# Mutating a minibinder against a YCII-related protein

The target is a YCII-related domain-containing protein from Actinomycetes.

Target sequence: MEFALLVFGQETDWDRMTPQEREERFTANRAYGRAMTEAGVRIVYGARLARPACAEHEERAGEGVREVGGLWIIDVPSEEEALSWARAMPLSDSGRVEVRRCDGPPRDRESARPPA

Starting binder sequence: SNIPEWELNMMFGGLSDRELEQWMRELEAIYAEYQEELAQAETPDPALAQRVEDVRELMEALREYRARRA

The two are predicted to dock like this:
Amino acid sequence: MEFALLVFGQETDWDRMTPQEREERFTANRAYGRAMTEAGVRIVYGARLARPACAEHEERAGEGVREVGGLWIIDVPSEEEALSWARAMPLSDSGRVEVRRCDGPPRDRESARPPA
Amino acid sequence: SNIPEWELNMMFGGLSDRELEQWMRELEAIYAEYQEELAQAETPDPALAQRVEDVRELMEALREYRARRA
């Protein structure tokens, strides 16, 4: 089953980090992804996301909407395993993760893989 | 190097070319500082040596990410 791990709140820390802090955070994220692959988890997709093109939400449009700044899509046997990986994610104090099952058509050919 | 796409995207995705260039300059400065500190150590410092290697690997990954986008 494919699950989206939606990462929020990480961008507010970025601009205040020293270069050393940014390097350490990338090392931690790298180790997290490698731990998943070593455990046999298929990482379908992973990326940092750019800030939204609509700057309205960025420029004092209200603080009630948190923006997603990162995305993992992982293939695991159950929601419990997806939640377990989400809890293991290295996050800043302001960071949060939300787990959503990918509710697309049944996978019959691993179509979430990179194109052949 | 055989760096997976998700690894590069998780490290550098969403950054502009200007931000990536600024990062390379900052990493080069950190690398030089750590190398000098390591060279001045009275005894071997394995933790500092590991940090030097970690920064070197990150610089290599950044170069590869920029090359794939060229």

Every structure and binding change here is a computed prediction, and none has been confirmed by measurement.

## The binder's first and third helices

Problem: Does the binder mutant Trp6Phe/Asn9Val bind better or worse in prediction than the parent sequence, the best design so far?

Solution: Worse, with no reliable placement on the target. In the parent's first helix, Trp6 rests against target Gly33, Ile43, Gly46 and Trp72, while Asn9 packs on target Ala47 and pairs backbones with target Arg48. A smaller ring may underfill the site, and valine is less suited to helices, but the two effects cannot be separated.

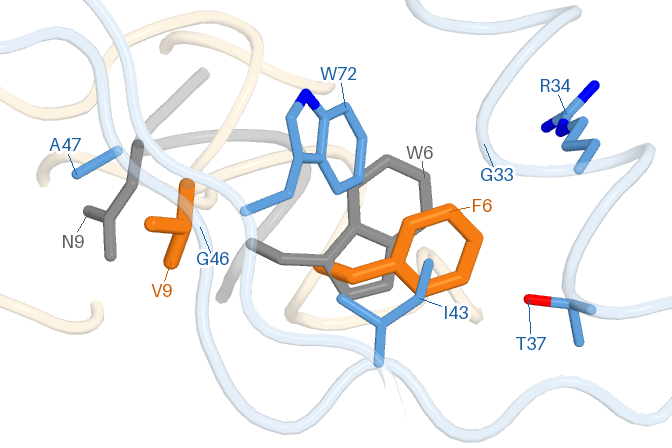
Trp6Phe/Asn9Val near target Gly33, Ile43, Ala47 and Trp72, with old side chains gray, new ones orange and target residues blue. The close-ups each come from a single predicted structure, whose polar contacts are dashed; the discussion ignores those that don't recur across predictions.

Problem: How would Asp54His change the binder's modelled engagement with the target?

Solution: Engagement stays about the same. Asp54, in the third helix, only grazes target Glu23. Histidine also reaches target Thr27 and Arg30, but apparently too lightly to matter.

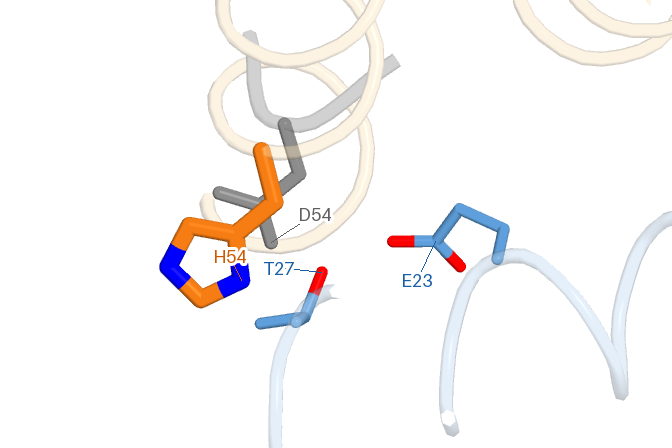
Asp54His with target Glu23 and Thr27.

Problem: Is Met11Glu predicted to be a gain-of-affinity mutation?

Solution: No, predicted affinity is essentially unchanged. Met11, in the first helix, packs against target Phe26, whereas glutamate merely brushes that ring and target Arg30 and Arg48. The nearby positive charges may offset the lost packing, although no salt bridge forms.

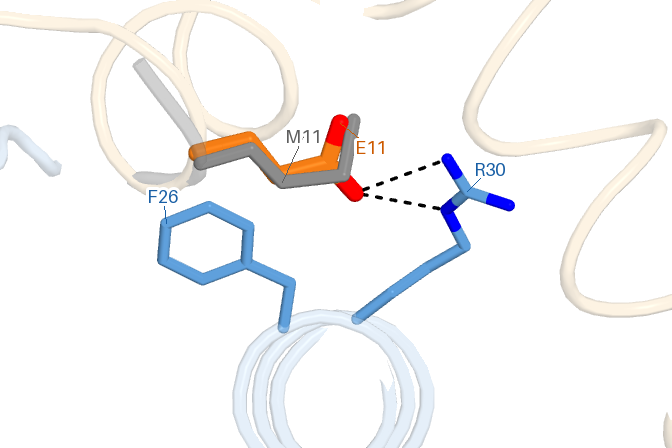
Met11Glu with target Phe26 and Arg30.

Problem: Would Arg51Phe be expected to hurt how the binder sticks?

Solution: No, it likely has no real effect. The third helix gives up the salt bridge from Arg51 to target Glu24, and phenylalanine only skims target Glu23. Binder Val55 also leaves target Glu23, and binder Glu57 loses its bridge to target Arg30. These contacts seem dispensable. The parent sequence stays.

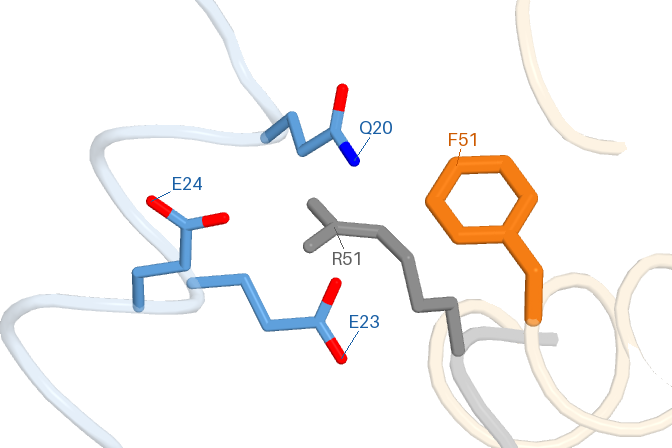
Arg51Phe with target Gln20, Glu23 and Glu24.

## The binder's loop and polar contacts

Problem: Up, down or flat: where does predicted binding go after Gly14Leu/Ile30Phe?

Solution: Down, and the mutant finds no convincing docked position. Binder Gly14 lies in the loop after the first helix, just touching target Arg48 and Ala50. Ile30, in the second helix, packs on target Pro19 and Gln20. Leucine could restrict a turn that needs glycine's flexibility, or phenylalanine could crowd its site.

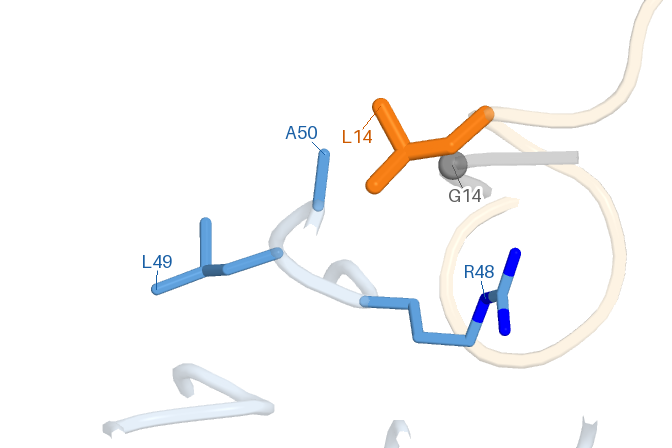
Gly14Leu with target Arg48, Leu49 and Ala50.

Problem: Explain what Glu7Thr/Arg51Leu does to modelled binding.

Solution: It impairs binding, leaving the modelled arrangement uncertain. In the parent's first helix, Glu7 forms salt bridges with target Arg30 and Arg34, which a short, neutral threonine cannot make. Leucine likewise cannot replace Arg51's bridge to target Glu24. Since Arg51Phe is tolerated, Glu7Thr is the likelier cause, though it is not tested alone.

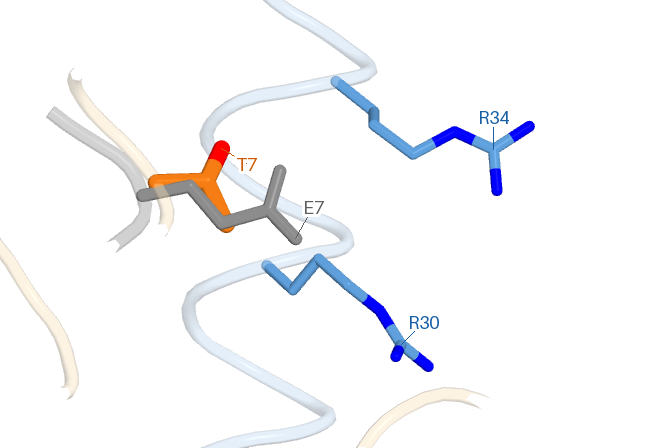
Glu7Thr with target Arg30 and Arg34.

Problem: Does Tyr34Lys leave the binder better or worse at binding in the prediction?

Solution: Neither; binding looks about equal. Tyr34, in the second helix, makes only glancing contact with target Gln20, and lysine makes no lasting contact. The position appears peripheral.

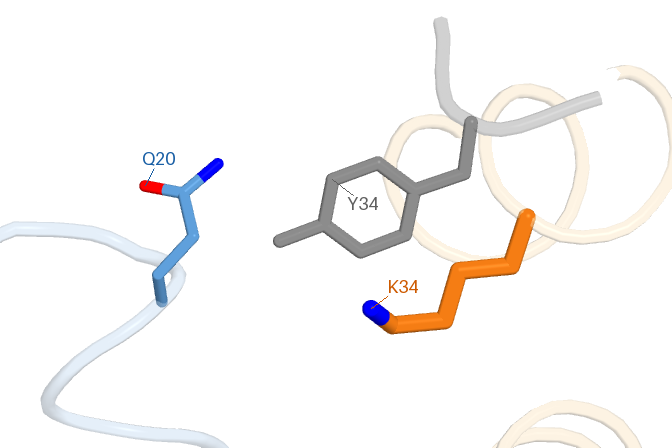
Tyr34Lys with target Gln20.

Problem: How would Glu57Met alter predicted engagement?

Solution: It leaves engagement roughly unchanged. The third-helix salt bridge from Glu57 to target Arg30 gives way to a faint touch from methionine. Exposed ion pairs compete with water, which may explain why this one is worth little. The starting design remains the parent sequence.

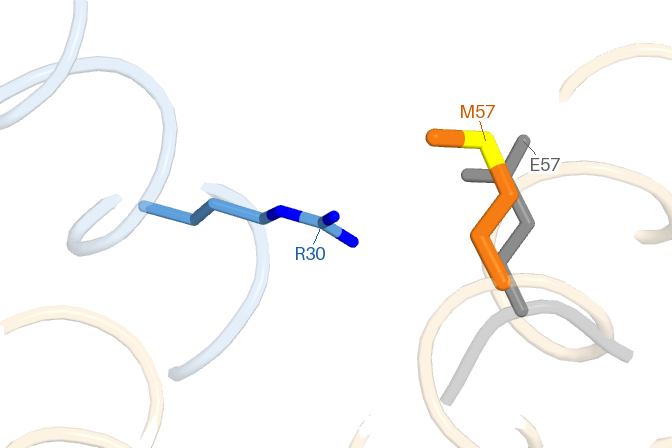
Glu57Met with target Arg30.

## The target helix from Pro19 to Arg34

Problem: Is Asp54Asn/Leu58Ile a gain-of-affinity mutant in the model?

Solution: Yes, predicted affinity improves. In the third helix, Ile58 packs on target Glu23 and Phe26 just as leucine does, while Asn54 lightly touches target Thr27 and Arg30 as well as Glu23. Removing a negative charge near target Glu23 could help, but Asp54His does that without benefit. The contacts do not settle which mutation matters, and both enter the parent sequence.

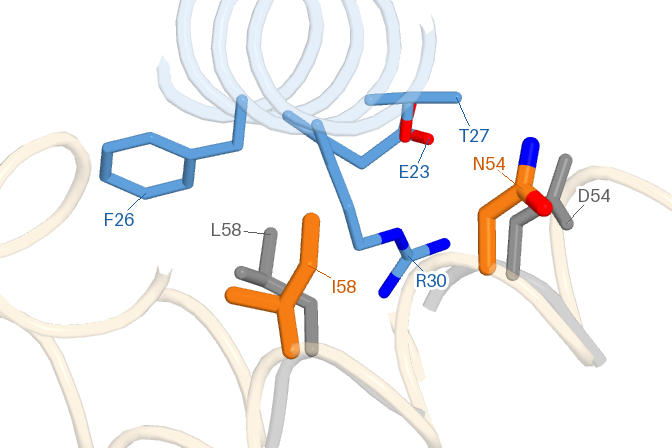
Asp54Asn/Leu58Ile with target Glu23, Phe26, Thr27 and Arg30.

Problem: Would Ile30Leu hurt the binder's predicted grip?

Solution: No, it should help. Leucine keeps isoleucine's packing on target Pro19 and Gln20. Elsewhere, binder Asn54 gains a hydrogen bond to target Glu23, and binder Trp23 loses contact with target Phe26. Leucine is the same size but branches farther from the backbone and favors helices more, so it may seat the second helix better. Ile30Leu is carried forward.

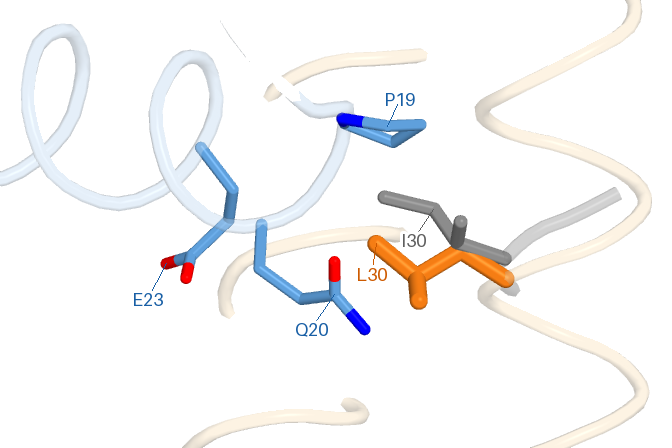
Ile30Leu with target Pro19, Gln20 and Glu23.

Problem: Is predicted binding up, down or flat after Glu7Trp/Trp23Tyr?

Solution: Down. Binder Trp7 packs on target Phe26 and Arg30 but forfeits glutamate's bridge to target Arg34, and binder Trp6 loses its contact with that arginine too. In the second helix, Tyr23 keeps tryptophan's contacts with target Trp14 and Arg22 but not Pro19. The lost charge pair is a plausible cause, though either mutation may contribute.

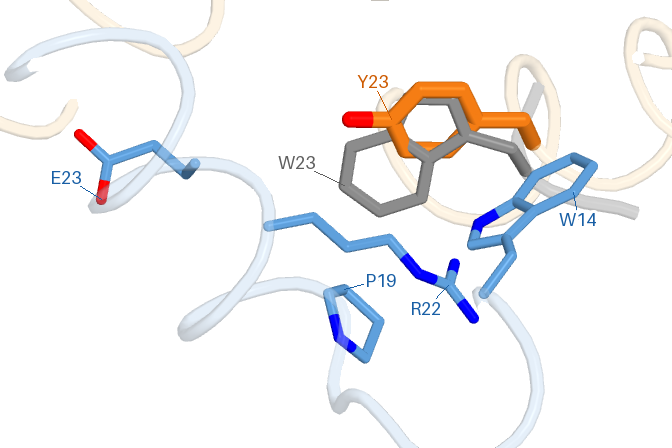
Trp23Tyr with target Trp14, Pro19, Arg22 and Glu23.

Problem: Explain the predicted effect of Glu7Arg on binding.

Solution: It severely impairs predicted binding. Arginine still packs on target Arg30, but puts a positive charge beside target Arg30 and Arg34, replacing a salt bridge with likely repulsion. Binder Trp6 again loses target Arg34. New packing of binder Met11 on target Arg30 and binder Trp23 on target Phe26 does not compensate. This single mutation is the clearest evidence that charge matters at binder position 7.

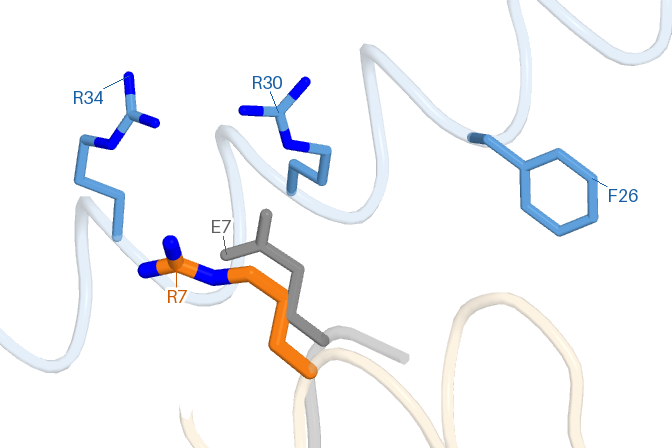
Glu7Arg with target Phe26, Arg30 and Arg34.

Problem: Is modelled binding better or worse with Glu57Asp than in the parent sequence?

Solution: Neither; the two look about equal. The shorter aspartate keeps the salt bridge to target Arg30 and also packs against it. Together with Glu57Met, this suggests a tolerant position. The parent keeps Glu57.

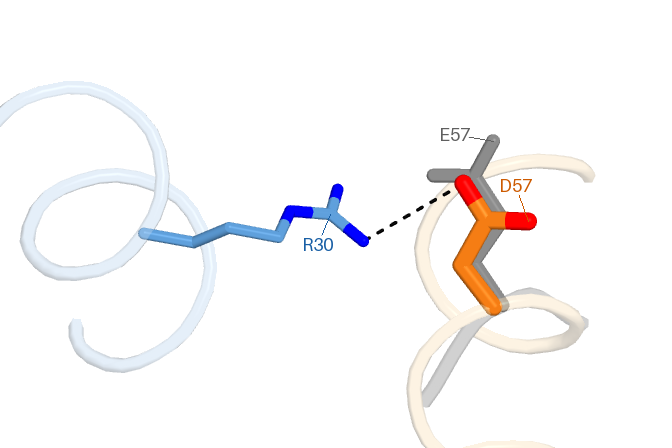
Glu57Asp with target Arg30.

## Around target Phe26

Problem: How would Trp23Ala change the computed engagement?

Solution: It strengthens predicted engagement. Binder Trp23 lies against target Trp14, Pro19 and Arg22, whereas alanine packs on target Phe26 instead. In the first helix, Trp6 gains target Thr37, Met11 gains target Arg30, and Met10 forms a backbone hydrogen bond with target Asn29. Meanwhile, binder Gly13 and Asn54 lose their hydrogen bonds to target Arg48 and Glu23, respectively, and binder Ile58 leaves target Glu23.

Such widespread changes suggest that removing the bulky ring lets the binder settle into a better fit. Trp23Ala joins the parent sequence.

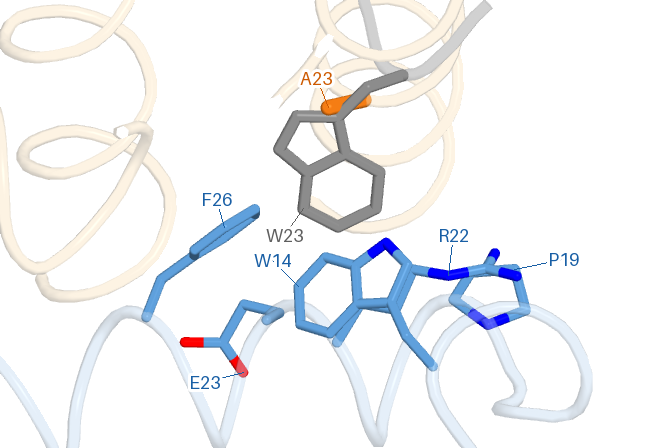
Trp23Ala with target Trp14, Pro19, Arg22, Glu23 and Phe26.

Problem: Does Glu7Leu/Ile58Ala bring a predicted gain in affinity?

Solution: No, it reduces predicted affinity. Binder Leu7 packs on target Phe26, Asn29 and Arg30 but cannot bridge to Arg34. Binder Ala58 keeps isoleucine's contact with target Phe26 and loses Arg30. The first helix also changes partners: Trp6 trades target Arg34 and Thr37 for Gly46, and Met10 loses its bond to target Asn29. The result fits a need for negative charge at binder position 7, but the smaller side chain at 58 may share the blame.

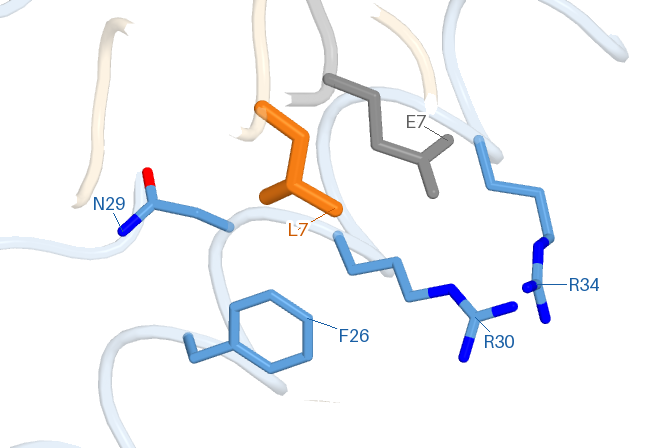
Glu7Leu with target Phe26, Asn29, Arg30 and Arg34.

Problem: Would Leu15Phe be expected to hurt binding?

Solution: No, there is likely no real effect. In the binder's loop, phenylalanine keeps leucine's contacts with target Trp14 and Arg48 but loses Phe26, as does binder Ala23. Binder Met10 loses its bond to target Asn29. In exchange, binder Gly13 regains its bond to target Arg48, and binder Glu19 no longer sits near the like charge of target Asp15. These changes seem to cancel, and the parent keeps Leu15.

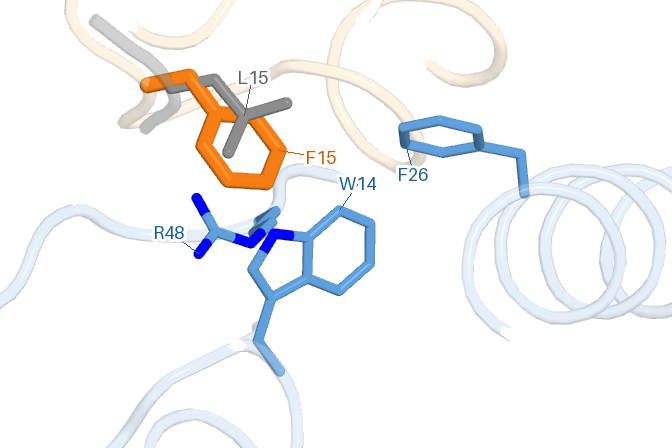
Leu15Phe with target Trp14, Phe26 and Arg48.

## The whole interface

The best design carries Trp23Ala/Ile30Leu/Asp54Asn/Leu58Ile. It is predicted to bind far better than the starting design, and its interface is modelled with confidence.

Final binder sequence: SNIPEWELNMMFGGLSDRELEQAMRELEALYAEYQEELAQAETPDPALAQRVENVREIMEALREYRARRA

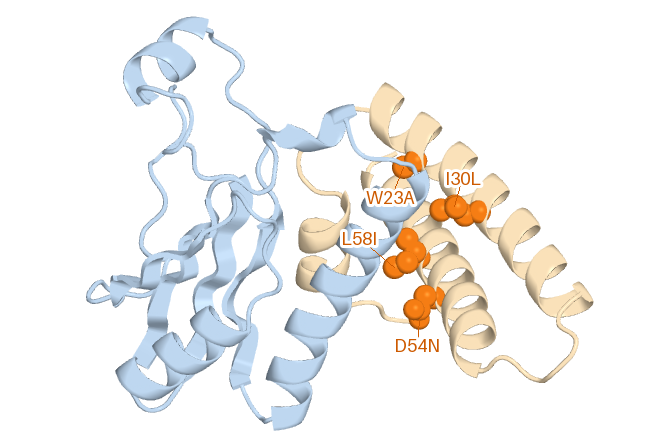
The final complex, with the target pale blue, the binder pale orange and side chains that differ from the start as orange spheres.

In the first helix, the predictions favor keeping a large aromatic residue at position 6, against target Gly33, Arg34, Thr37, Ile43 and Trp72. Beside it, binder Met10 packs on target Gly46, Ala47 and Trp72, and binder Asn9 pairs backbones with target Arg48, although none of these three binder positions is tested alone. The clearest charge preference is for glutamate at binder position 7, facing target Arg30 and Arg34. Every mutant lacking it fares worse.

Target Phe26 gathers nonpolar side chains from binder positions 11, 12, 15, 23 and 58. Here the predictions favor fit over bulk, with small alanine at 23, and with leucine at 30 against neighboring target Pro19, Gln20 and Glu23. Asn54 and Ile58 are favored as a pair. Binder positions 11, 15, 34, 51 and 57 tolerate the single mutations tried, without gain.

Above all, the predictions argue against a positive charge at binder position 7. They also discourage trading its glutamate for hydrophobic packing, restoring tryptophan at 23, or combining bulkier side chains at 14 and 30.